Substitutions in a minibinder against a Burkholderiales Mrr-like domain

The target was the restriction system protein Mrr-like N-terminal domain-containing protein from Burkholderiales.

Target sequence: MKTNYSTIDHAICAAIYSGADNFTRLTTQRSVMDLADSIAGQENTQPRKGYAPVFGWRILDRRLQALRKAGRIIYKGGRWQITTTPSCDDVGGEKP

Starting binder: SEVSEEDLASLARIILRMSEDELEEFVRIFARYEPSLEILRRLKRALRRNGASERMVRRVDRIFRRAIQ

Backbone model:
Amino acid sequence: MKTNYSTIDHAICAAIYSGADNFTRLTTQRSVMDLADSIAGQENTQPRKGYAPVFGWRILDRRLQALRKAGRIIYKGGRWQITTTPSCDDVGGEKP
Amino acid sequence: SEVSEEDLASLARIILRMSEDELEEFVRIFARYEPSLEILRRLKRALRRNGASERMVRRVDRIFRRAIQ
């Protein structure tokens, strides 16, 4: 069963829009990290031999990369920015 | 926005609760996002102010410097 990430992705984008546009600040945002910690907790209940625990900040990192790959955010000058153009043709950012 | 001293203090308190394995992984990822010795210096100060042992401060320093090489 796949985890629905729409809620945490929305929270990440809302936090970036409100000014929490670097990784350090995002890890201090409870609106994001309560969700990330919950997802990590759910993953850690799965019976997977030999796997290290998943942490909320790891979930945050994964979702940031997924949002970037989907064209929803760009990374420029050490800061995340919400894309303001149509997603298909005019994404201005460079991948790090 | 710039990383503030308040942000680093909050992060330091989070780091202090990590296991050794979590700490190593976290600091490697953090160094990818913040590859700056200035940020490292400020984080070490925040760790000390929040009660980190010098052993922990040196471990964070080693992992970070290794990650940005």

Nothing was measured in the lab, so every structure and outcome here is a computed prediction.

The first mutant had threonine in place of the binder's Leu11, a first-helix residue that grazed the target's Thr24 and Thr27. It ranked worse. Thr11 kept only a faint contact with Thr24, suggesting that leucine's longer, nonpolar side chain was useful there.

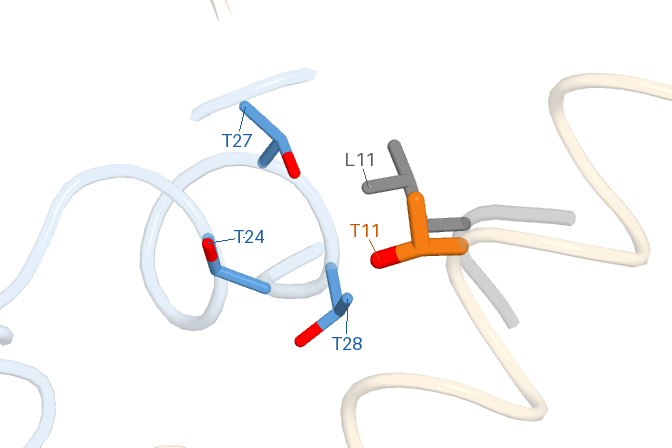
Threonine (orange) in place of Leu11 (gray), with the target's Thr24, Thr27 and Thr28 (blue). Here and below, any dashes link polar atoms that lie close in one sampled model; some don't hold up in repeat predictions, and the text doesn't count them.

Next came phenylalanine in place of Val3, alanine in place of Glu25, isoleucine in place of Phe26 and leucine in place of Glu34. On the target, Val3 had rested against Thr24, Glu25 against Trp57 and Arg58 (a salt-bridge partner), and Phe26 against Phe23 and Trp57, while Glu34 brushed Asn22 and Thr24. The mutant ranked far worse. It could not be placed reliably, and no single substitution could be blamed.

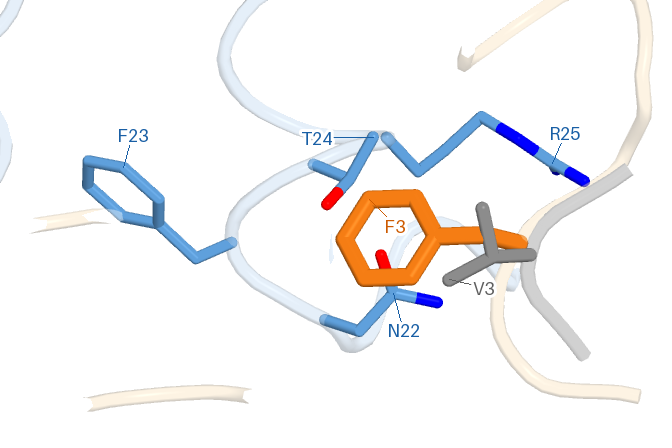
Phenylalanine in place of Val3, overlaid on the earlier pose near the target's Asn22, Phe23, Thr24 and Arg25.

Glutamine in place of Ser1, whose backbone hydrogen-bonded to the target's Asn22, was paired with tyrosine in place of Leu11. Predicted binding was much weaker, with no dependable docking. The tyrosine ring may have been too bulky, though it was not tested alone.

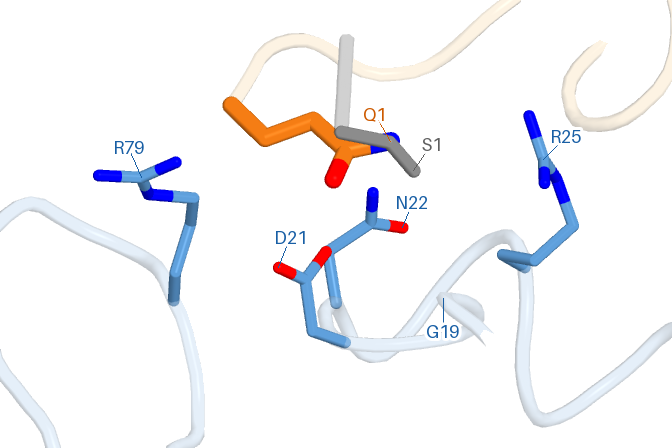
Glutamine in place of Ser1, overlaid on the earlier pose near the target's Asp21, Asn22 and Arg25.

Another mutant combined glutamine in place of Asp7, arginine in place of Glu22, histidine in place of Glu25 and methionine in place of Phe26. Asp7 had formed a salt bridge with the target's Arg25, and Glu22 had lain against its Phe55 and Trp57, hydrogen-bonding to the latter. This ranked far worse and gave no trustworthy complex. Losing three acids and a ring probably removed too many anchors.

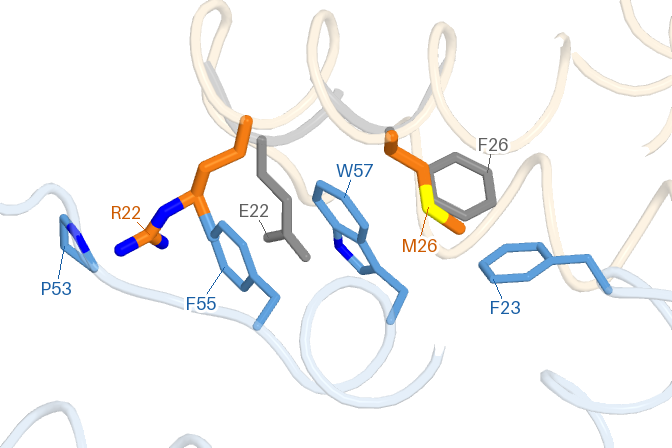
Arginine in place of Glu22 and methionine in place of Phe26, with the target's Phe23, Phe55 and Trp57.

In the second helix, leucine in place of Phe26 came with alanine in place of Phe30, which had lightly touched the target's Thr24. The ranking fell sharply. Leu26 reached the target's Trp57 but not Phe23, Ala30 only skimmed Phe23, and the binder's Glu22 lost its hydrogen bond. The smaller side chains likely left this aromatic surface poorly covered.

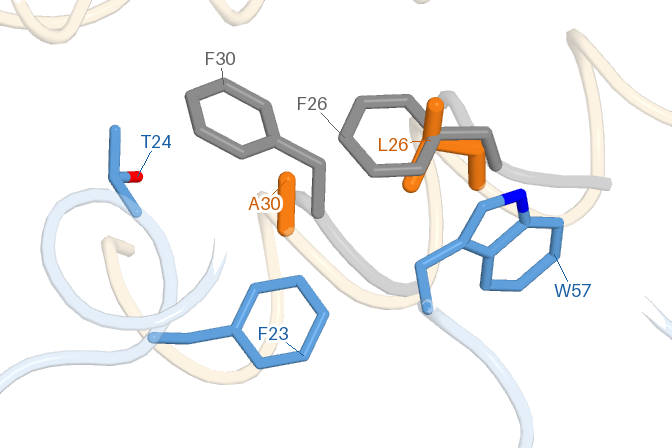
Leucine in place of Phe26 and alanine in place of Phe30, with the target's Phe23, Thr24 and Trp57.

Histidine in place of Asp7, tyrosine in place of Met18, asparagine in place of Glu22 and tryptophan in place of Ile29 were tried together. Met18 had grazed the target's Trp57, and Ile29 had sat against Trp57 and Asp61. The mutant ranked far worse, its position on the target uncertain. Crowding at 29 and the loss of two acids were both plausible causes.

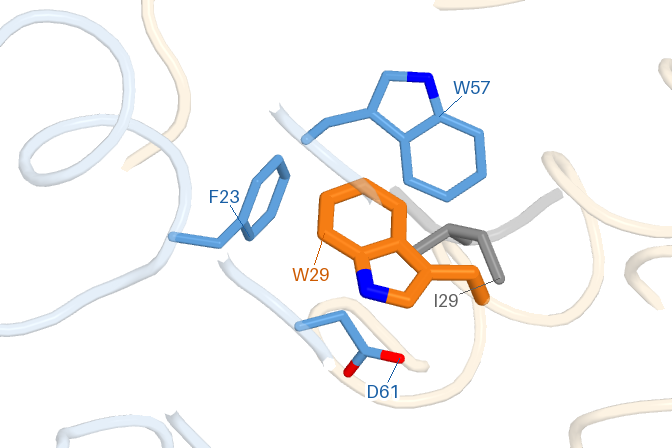
Tryptophan in place of Ile29, with the target's Phe23, Trp57 and Asp61.

The following mutant carried glutamine in place of Asp7, methionine in place of both Glu22 and Glu25, and histidine in place of Phe30, all of which touched the target between its Thr24 and Arg58. It was predicted to bind far more weakly, and no convincing complex emerged. Neutral side chains could not make the salt bridges to the target's Arg25 and Arg58, which may have contributed.

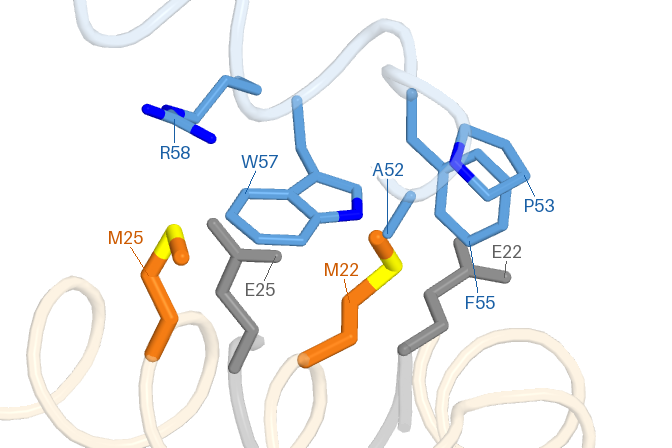
Methionine in place of Glu22 and Glu25, with the target's Phe55, Trp57 and Arg58.

Asparagine in place of Glu2 was combined with alanine in place of Ser10. The loop residue Glu2 had only brushed the target's Asn22 and Arg25, and Ser10 its Thr28. The pair ranked better and became the running best. Asn2 hydrogen-bonded to the target's Asp21 and Asn22 and leaned on Arg79, while Ala10 settled against Thr28; the binder's Ser1 lost its backbone bond. Removing a negative charge near the target's Asp21 could have helped, as could alanine's snug fit and preference for helices.

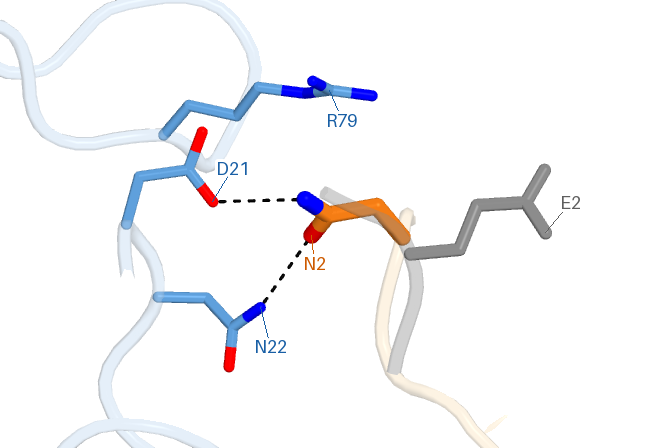
Asparagine in place of Glu2, with the target's Asp21, Asn22 and Arg79.

On that background came proline in place of Met18 and valine in place of Phe26, both neighbours of the target's Trp57. This mutant ranked far worse. Pro18 made no lasting contact, Val26 kept Trp57 but lost Phe23, and the binder's Val3 and Leu11 slipped off the target's Thr24. Valine was probably too short to span both rings, although proline may also have distorted the loop.

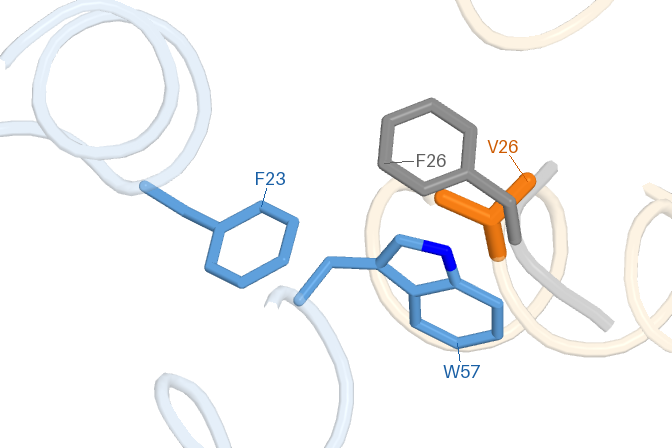
Valine in place of Phe26, with the target's Phe23 and Trp57.

Glutamate in place of Arg28 changed a binder residue with no persistent target contact. The mutant ranked worse. Glu28 stayed clear too, and although the binder's Ile29 picked up the target's Arg58, the contacts did not explain the decline.

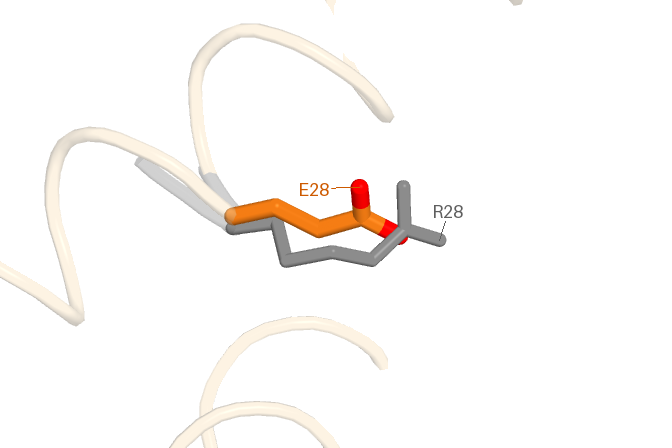
Glutamate in place of Arg28, with no target residue near enough to draw.

Then came leucine in place of Ile29, which by now lay against the target's Phe23, Trp57 and Asp61. It was predicted to bind more tightly and became the running best. Leu29 touched the same residues, so the gain presumably came from a subtler fit or leucine's greater ease in a helix.

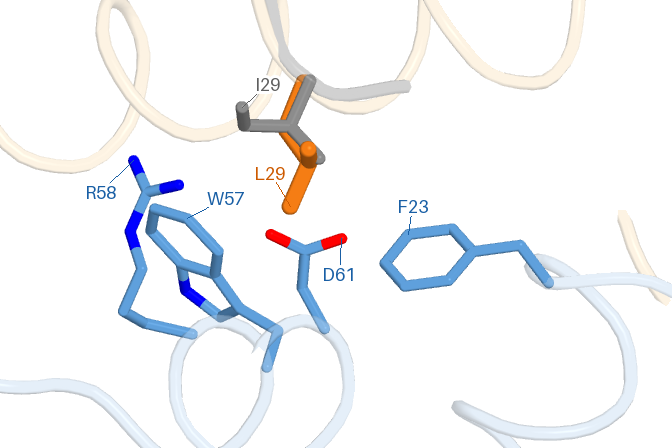
Leucine in place of Ile29, with the target's Phe23, Trp57, Arg58 and Asp61.

Lysine in place of Ile14, which grazed the target's Thr27, accompanied glutamine in place of Glu25, the partner of its Arg58. The ranking hardly moved, and neither was kept. Lys14 still only grazed Thr27, and Gln25 stayed against Trp57 without the salt bridge, which therefore seemed dispensable.

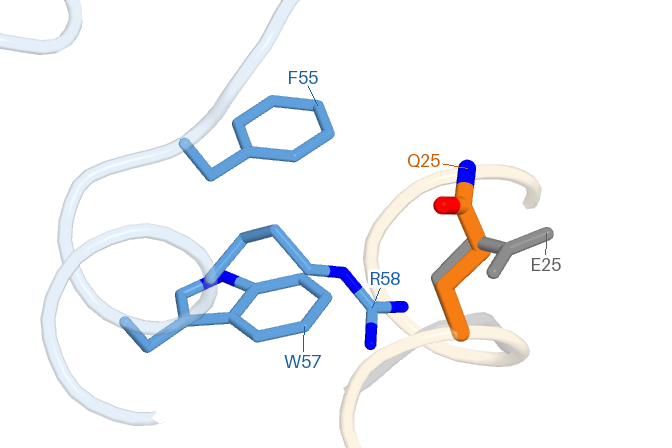
Glutamine in place of Glu25, with the target's Phe55, Trp57 and Arg58.

Arginine in place of Phe26, the ring against the target's Phe23 and Trp57, was tried with lysine in place of the peripheral Glu34. The result ranked far worse and lacked a reliable binding mode. Putting a charge into that nonpolar contact was the likelier cause.

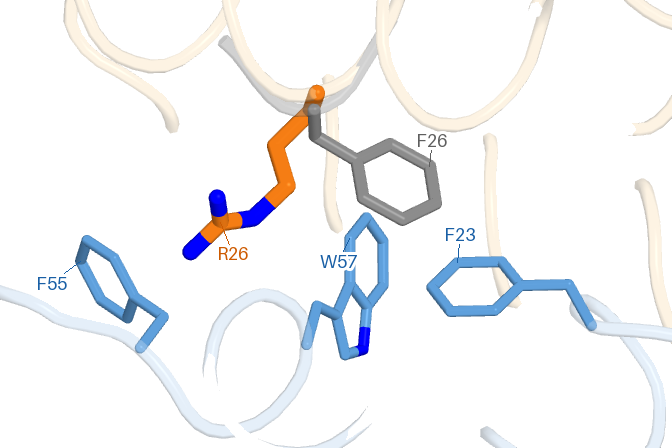
Arginine in place of Phe26, with the target's Phe23, Phe55 and Trp57.

A further mutant had isoleucine in place of Asp7, arginine in place of both Glu25 and Glu34, and glutamine in place of Phe26, altering both salt bridges and the aromatic contact. Predicted binding weakened greatly, and the docking was again uncertain. Besides the missing ring, the new arginine at 25 may have been repelled by the target's Arg58.

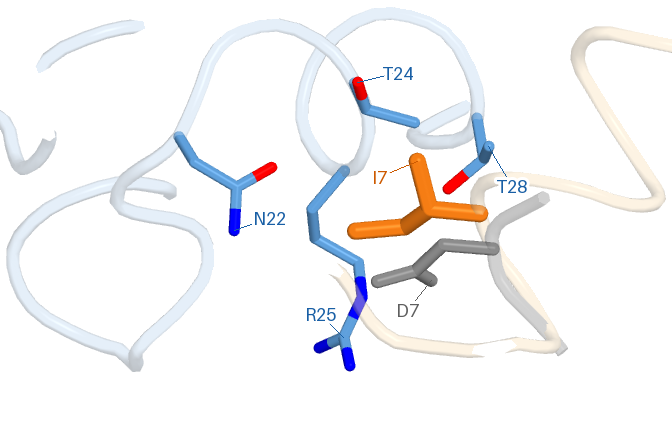
Isoleucine in place of Asp7, overlaid on the earlier pose near the target's Thr24, Arg25 and Thr28.

Lysine in place of Ile14 and glutamine in place of Glu25 returned alongside threonine in place of Ser4 and tyrosine in place of Phe30. Ser4 had brushed the target's Arg25, and Phe30 its Thr24. This mutant ranked better, and all four entered the running best. Tyr30 pressed against the target's Phe23 and Thr24 and hydrogen-bonded to Thr24, while Lys14 bonded to the backbone of Thr27. Thr4 remained marginal and Gln25 stayed on the target's Trp57; the binder's Val3 gained Asn22, and its Leu29 lost Phe23. Since the substitutions at 14 and 25 had together been neutral, the tyrosine hydroxyl was the likeliest contributor, though it was never isolated.

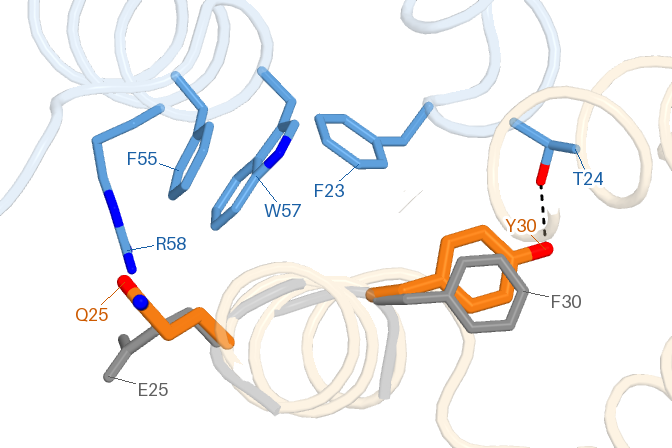
Glutamine in place of Glu25 and tyrosine in place of Phe30, with the target's Phe23, Thr24, Trp57 and Arg58.

Isoleucine in place of Asn2 changed the residue bonded to the target's Asp21 and Asn22. It ranked about the same and was not kept. The backbone of Ile2 bonded to the target's Arg25, and the binder's Ser1 formed bonds to Gly19 and Asp21, apparently compensating.

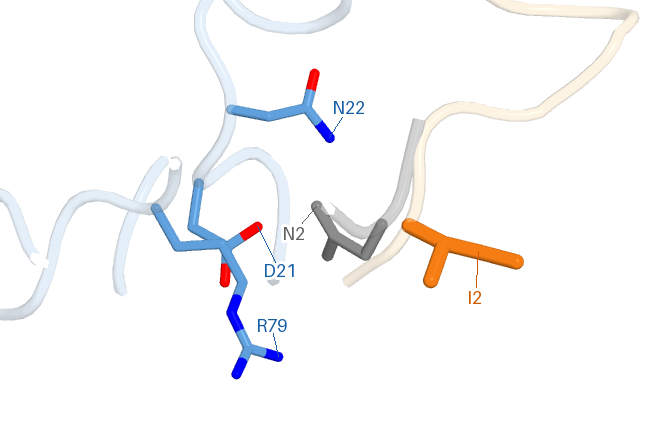
Isoleucine in place of Asn2, with the target's Asp21, Asn22 and Arg79.

The overall best design carried Asn2, Thr4, Ala10, Lys14, Gln25, Leu29 and Tyr30. It ranked far better than the start, with a confidently predicted interface.

Final binder: SNVTEEDLAALARKILRMSEDELEQFVRLYARYEPSLEILRRLKRALRRNGASERMVRRVDRIFRRAIQ

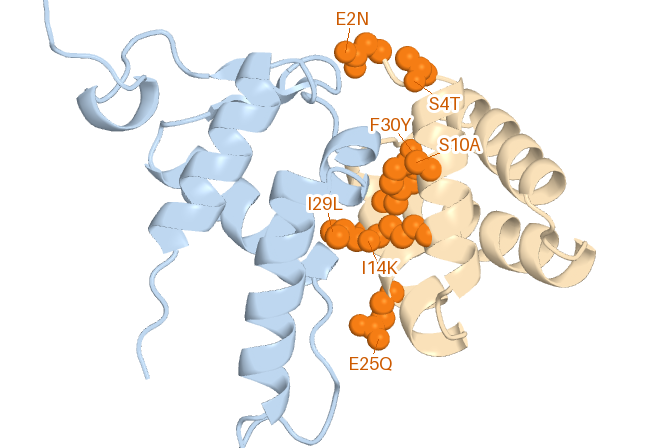
The final complex, with the target pale blue, the binder pale orange and the changed side chains as orange spheres.

The predictions favor a second helix that covers the target's Phe23 and Trp57, with phenylalanine at binder position 26, leucine at 29 and tyrosine at 30, its hydroxyl reaching the target's Thr24. The binder's Tyr33, never varied, lay against the target's Phe23, Tyr75 and Trp80 and hydrogen-bonded to Asp61 and Gln65. They also favor leucine at 11 and probably alanine at 10, along with Asp7 facing the target's Arg25 and Glu22 facing its Trp57, although neither acid was changed alone. Position 2 tolerated asparagine or isoleucine, and 25 glutamate or glutamine. The changes to avoid are threonine at 11, glutamate at 28 and, above all, loss of the ring at 26: every mutant lacking it ranked far worse, albeit always with other substitutions present.